A minibinder against a RelE/StbE family toxin from Verrucomicrobiota

Target, a type II toxin-antitoxin system mRNA interferase: MLIDLSKRFRTRIRAFPKSRRREIARVIDAVRDGFGAPHLHSGLGIRRLQGNYFACRAGLKLRLVFRARAGVLYFITAGNHDEVEAFMKSL

Starting binder, 92 residues: MKTKAQEVIELLKEYKKEFKKKYKNYDPKEVEEALNIADSLIMFLEILENPDKQLKKMLESMMEYKKNNPDMKELMKAIFDYAEKLYKKVFK

The site combined the target's N-terminal strand (L2 to L5) with an adjacent helical surface, where nonpolar I13, A25 and I28 lay among arginines and the acidic D29 and D33. The starting binder engaged it mainly through helix 2, the following loop and helix 3. All structures and binding outcomes were computed, not measured. Each trial was compared with the parent sequence, the best design up to that point.

In trial 1, with D39->R + K57->R, the binder was predicted to grip the target less well. In helix 2, D39 had formed a salt bridge with target R10, and arginine put a like charge there instead. In helix 3, R57 kept the lysine's bridge to target D33 and added one to target D29, but remained near target R32. Repulsion may have outweighed the gain, although the mutations were not separated.

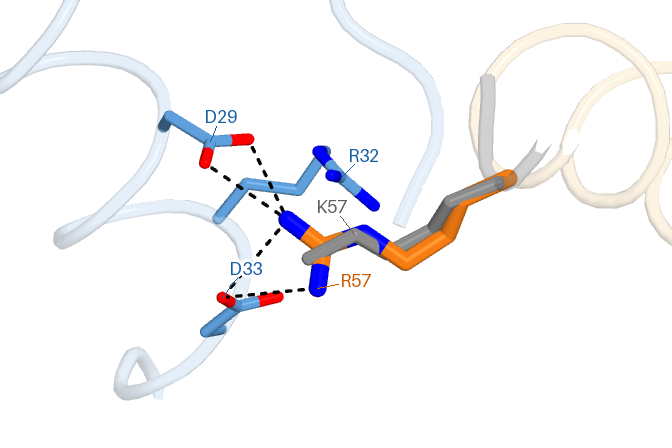
K57->R with target D29, R32 and D33, showing the old side chain in gray, the new one in orange and target residues in blue. In every panel, a dashed line is a polar contact in that particular model; some don't hold up in repeat predictions, and the text doesn't count them.

What I47->F did in trial 2 was reduce predicted binding. At the end of helix 2, isoleucine had rested against target R21 and A25. The ring left A25 for target I13 and R14, while binder M43 lost its contact with I13, suggesting that the larger residue crowded its neighbor.

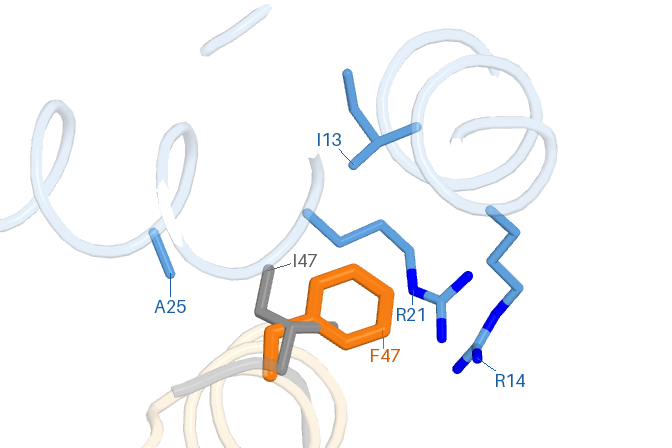
I47->F with target I13, R14, R21 and A25.

In trial 3, the computed effect of S40->M on binding was strongly detrimental. This helix 2 serine had hydrogen-bonded to target D4 and the backbone of target L5. The variant could not be placed reliably, plausibly because methionine lacks the hydroxyl and is too long to sit so near the strand.

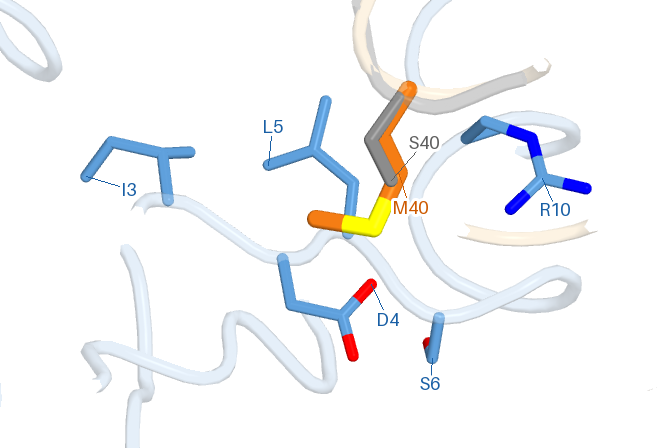
S40->M overlaid on the parent's pose, with target I3, D4, L5, S6 and R10.

In trial 4, the modelled grip of the Q54->M + M58->Q variant tightened. In helix 3, position 54 shifted its packing from target D29 to R32. M58 had made no stable contact, whereas glutamine hydrogen-bonded to the backbone of target I3, a natural partner for an amide. Binder S61 also gained a bond to the backbone of target M1. Either mutation could have been responsible, and both were carried forward.

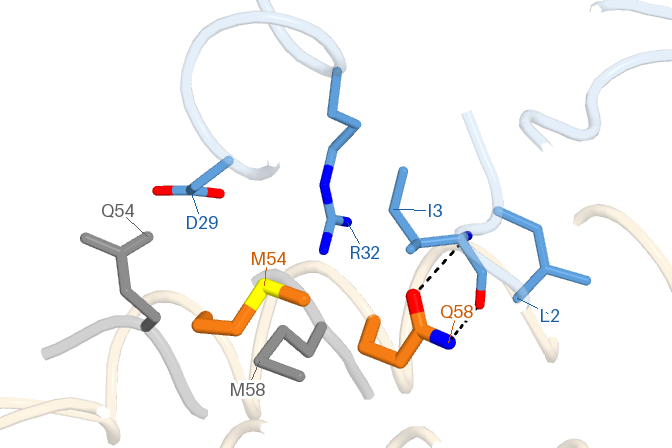
Q54->M + M58->Q with target L2, I3, D29 and R32.

In trial 5, the N36->Q + S61->A variant was predicted to perform on par with the parent sequence, which was retained. In helix 2, the longer amide kept a hydrogen bond to target D4 but lost those to target R10 and the L5 backbone. In helix 3, alanine still touched target L2 but could not bond to target M1. The lost bonds appeared dispensable.

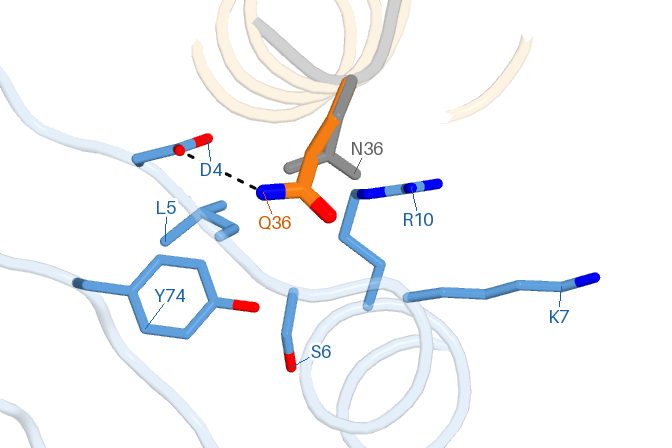
N36->Q with target D4, L5, S6, K7, R10 and Y74.

With L48->M in trial 6, the binder was expected to grip about as well as before, and the mutation was not kept. Both side chains reached from the loop to target A25. Binder E49 gained a salt bridge with target R26, perhaps offset by rearranged packing along the target's strand.

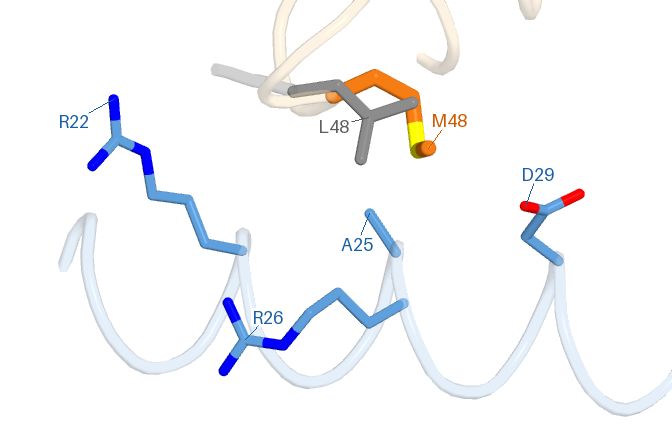
L48->M with target R22, A25, R26 and D29.

In trial 7, F44->A + I47->A sharply reduced predicted binding. In helix 2, F44 had covered target I3, L5, A25 and I28, and I47 had met target R21 and A25. No dependable binding mode emerged. The alanines probably stripped away much of the hydrophobic center, although the cost of each was unresolved.

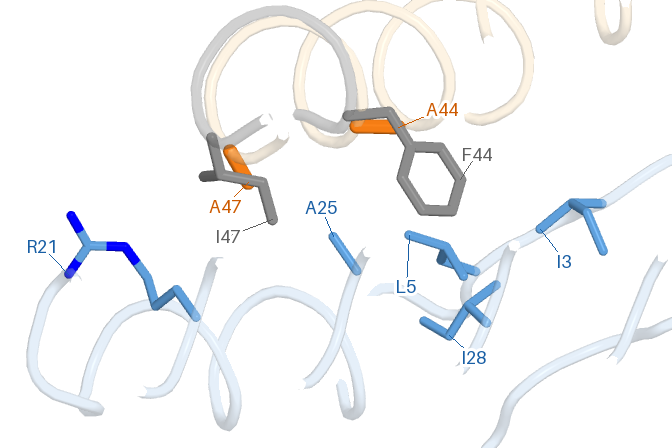
F44->A + I47->A overlaid on the parent's pose, with target I3, L5, R21, A25 and I28.

The computed effect of N36->Q alone, in trial 8, was neutral, leaving the parent sequence in place. Glutamine again traded hydrogen bonds to target R10 and the L5 backbone for packing against target D4 and L5. The matching outcome in trial 5 implied that S61->A had mattered little.

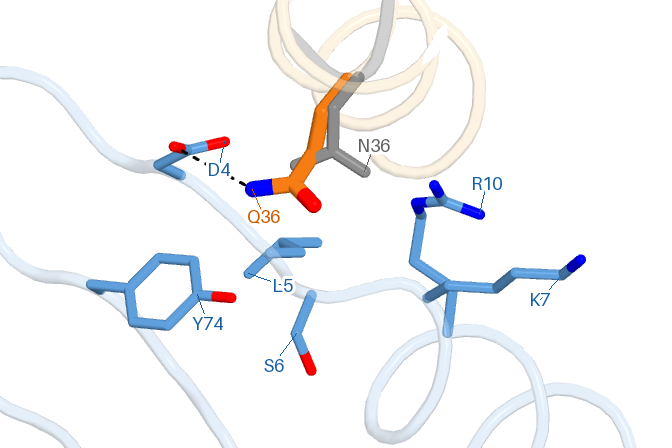
N36->Q with target D4, L5, S6, K7, R10 and Y74.

In trial 9, the predicted grip of the L48->W variant neither tightened nor loosened, and it was set aside. The indole extended beyond target A25 to I28 and D29, hydrogen-bonding to the latter. Binder F44, however, lost contact with target A25 and I28, so tryptophan seemed merely to replace existing packing.

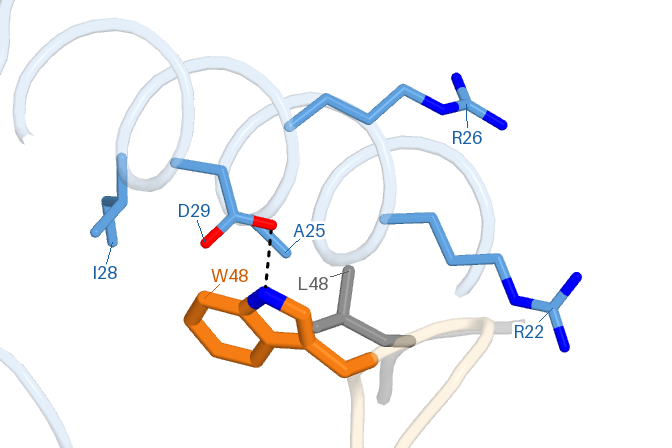
L48->W with target R22, A25, R26, I28 and D29.

In trial 10, the I47->Q variant was predicted to perform far worse than the parent sequence. Glutamine gained a hydrogen bond to target R21 but lost isoleucine's contact with target A25. Together with the phenylalanine result, this suggested a need for a compact hydrophobic side chain.

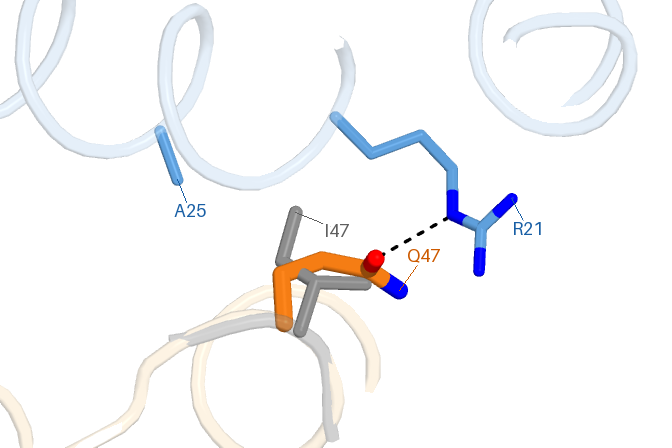
I47->Q with target R21 and A25.

With S40->W in trial 11, the binder's modelled grip was much weaker, and its position on the target was uncertain. Like methionine, tryptophan removed the hydroxyl that had bonded to target D4 and L5, and it presumably found too little room beside the strand.

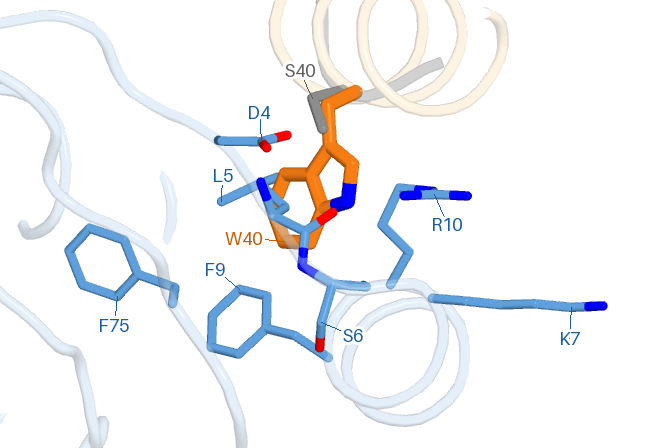
S40->W overlaid on the parent's pose, with target D4, L5, S6, K7, F9, R10 and F75.

What M43->A + M54->D did in trial 12 was greatly reduce predicted binding. In helix 2, M43 had spanned target R10, I13 and R14, whereas alanine reached only R10. D54 replaced packing against target R32 with a salt bridge, but lay near the like-charged target D29. Lost nonpolar contact, repulsion or both could have caused the decline.

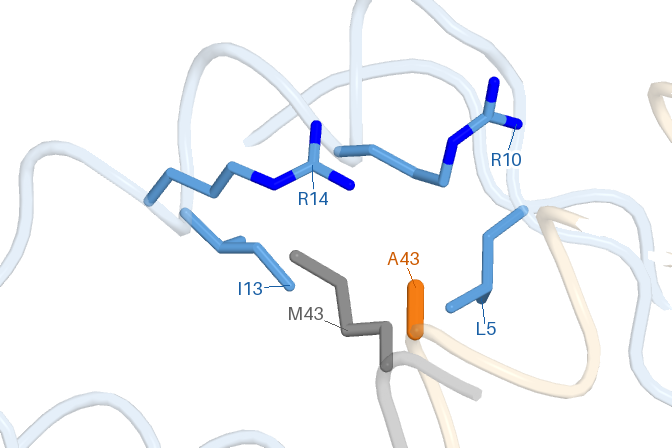
M43->A with target L5, R10, I13 and R14.

In trial 13, the computed effect of L48->S on binding was favorable, and the variant became the parent sequence. Leucine had leaned on target A25, while serine only grazed target R22 and A25. Binder M43 gained contact with target L5, and binder E49 paired with target R26. Those gains had also accompanied the neutral methionine and tryptophan variants, so the contacts did not fully explain the improvement.

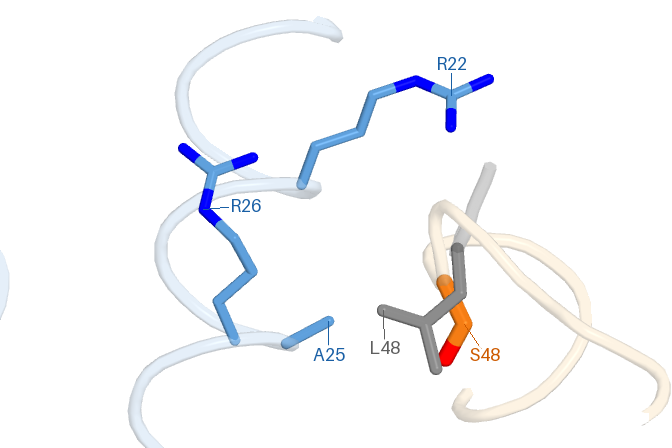
L48->S with target R22, A25 and R26.

In trial 14, the predicted grip of the M54->Q variant tightened, and this return to the starting residue was kept. Methionine by then lay against target D29. Glutamine preserved that contact and hydrogen-bonded to target D29 and R32, probably suiting the pair because an amide both donates and accepts. The backbones of binder E46 and I47 gained bonds to target R22, although binder N36 and S40 lost some bonding to the strand. The result hinted that M58->Q had driven the gain in trial 4.

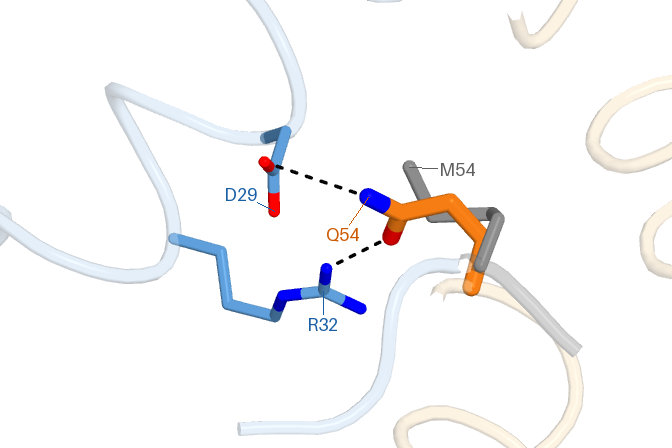
M54->Q with target D29 and R32.

In trial 15, the E49->D variant was expected to match the parent sequence and was not adopted. In the loop, glutamate had lain along target R22 and R26 and formed a salt bridge with R26, while aspartate bridged to both. Either acid apparently suited this basic patch.

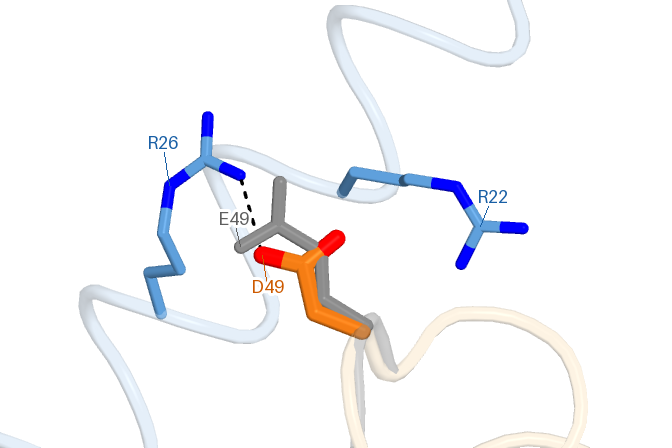
E49->D with target R22 and R26.

With S48->F in trial 16, the binder was predicted to hold the target less well. The ring made fuller contact than serine, meeting target A25 and D29, but binder F44 lost target A25 and I28, and binder E46 lost its backbone bond to target R22. Like tryptophan, phenylalanine seemed to compete with F44, although here the comparison was with the more favorable serine rather than leucine.

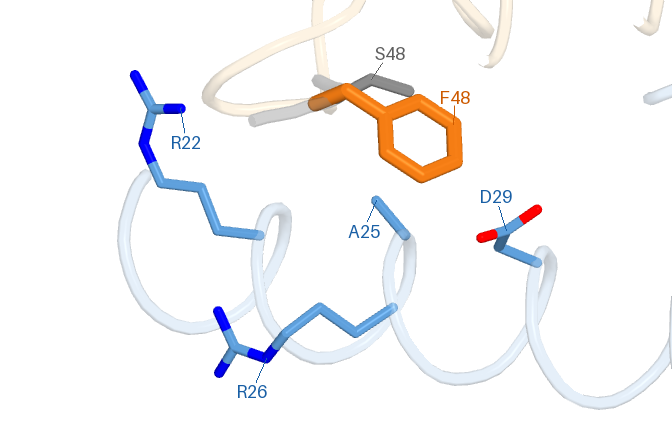
S48->F with target R22, A25, R26 and D29.

In trial 17, D39->N left predicted binding as it was, and the parent sequence stood. Asparagine stayed against target R10 without forming a salt bridge. Loss of that bridge alone was therefore unlikely to explain trial 1.

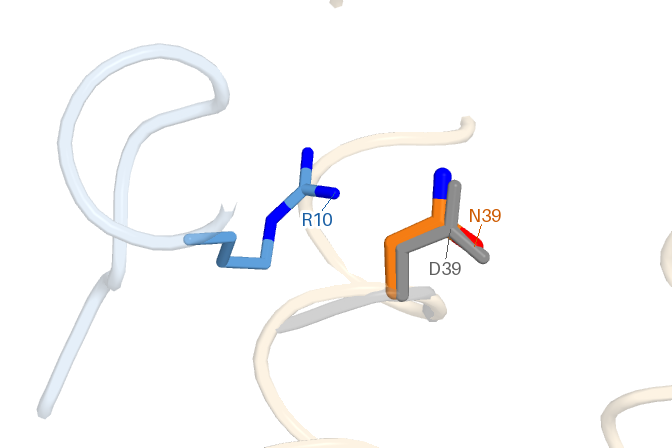
D39->N with target R10.

In trial 18, the computed effect of Q54->D was neutral, and glutamine was retained. Hydrogen bonds to target D29 and R32 gave way to a salt bridge with R32, possibly balanced by repulsion from D29. This tolerance pointed to M43->A as the likelier cause of the loss in trial 12, though the parent sequences differed.

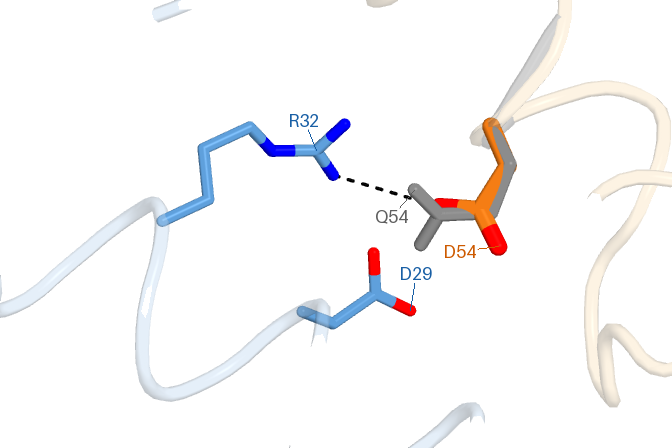
Q54->D with target D29 and R32.

The best design came from trial 14 and differed from the start only by L48->S + M58->Q. It was predicted to bind far better than the starting binder, with a confidently modelled interface.

Final binder: MKTKAQEVIELLKEYKKEFKKKYKNYDPKEVEEALNIADSLIMFLEISENPDKQLKKQLESMMEYKKNNPDMKELMKAIFDYAEKLYKKVFK

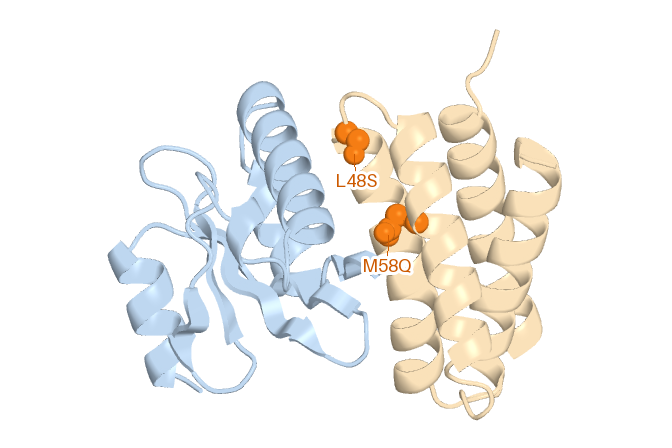
The final complex, with the target in pale blue, the binder in pale orange and side chains that differ from the start as orange spheres.

Overall, the predictions favored a hydrophobic center on binder helix 2, with M43, F44 and I47 covering target L5, I13, A25 and I28, and a small, hydrogen-bonding S40 beside the target's strand. Around that center they favored polar binder residues: serine at 48, an acid at 49 facing target R22 and R26, glutamine or aspartate at 54 near target R32, and glutamine at 58 reaching the backbone of target I3. Binder positions 36, 39 and 61 tolerated conservative changes. The predictions argued against bulk at 40, phenylalanine or glutamine at 47, large hydrophobic residues in place of S48 and, on the evidence of paired mutations only, trimming the hydrophobic center to alanine or placing arginines at 39 and 57.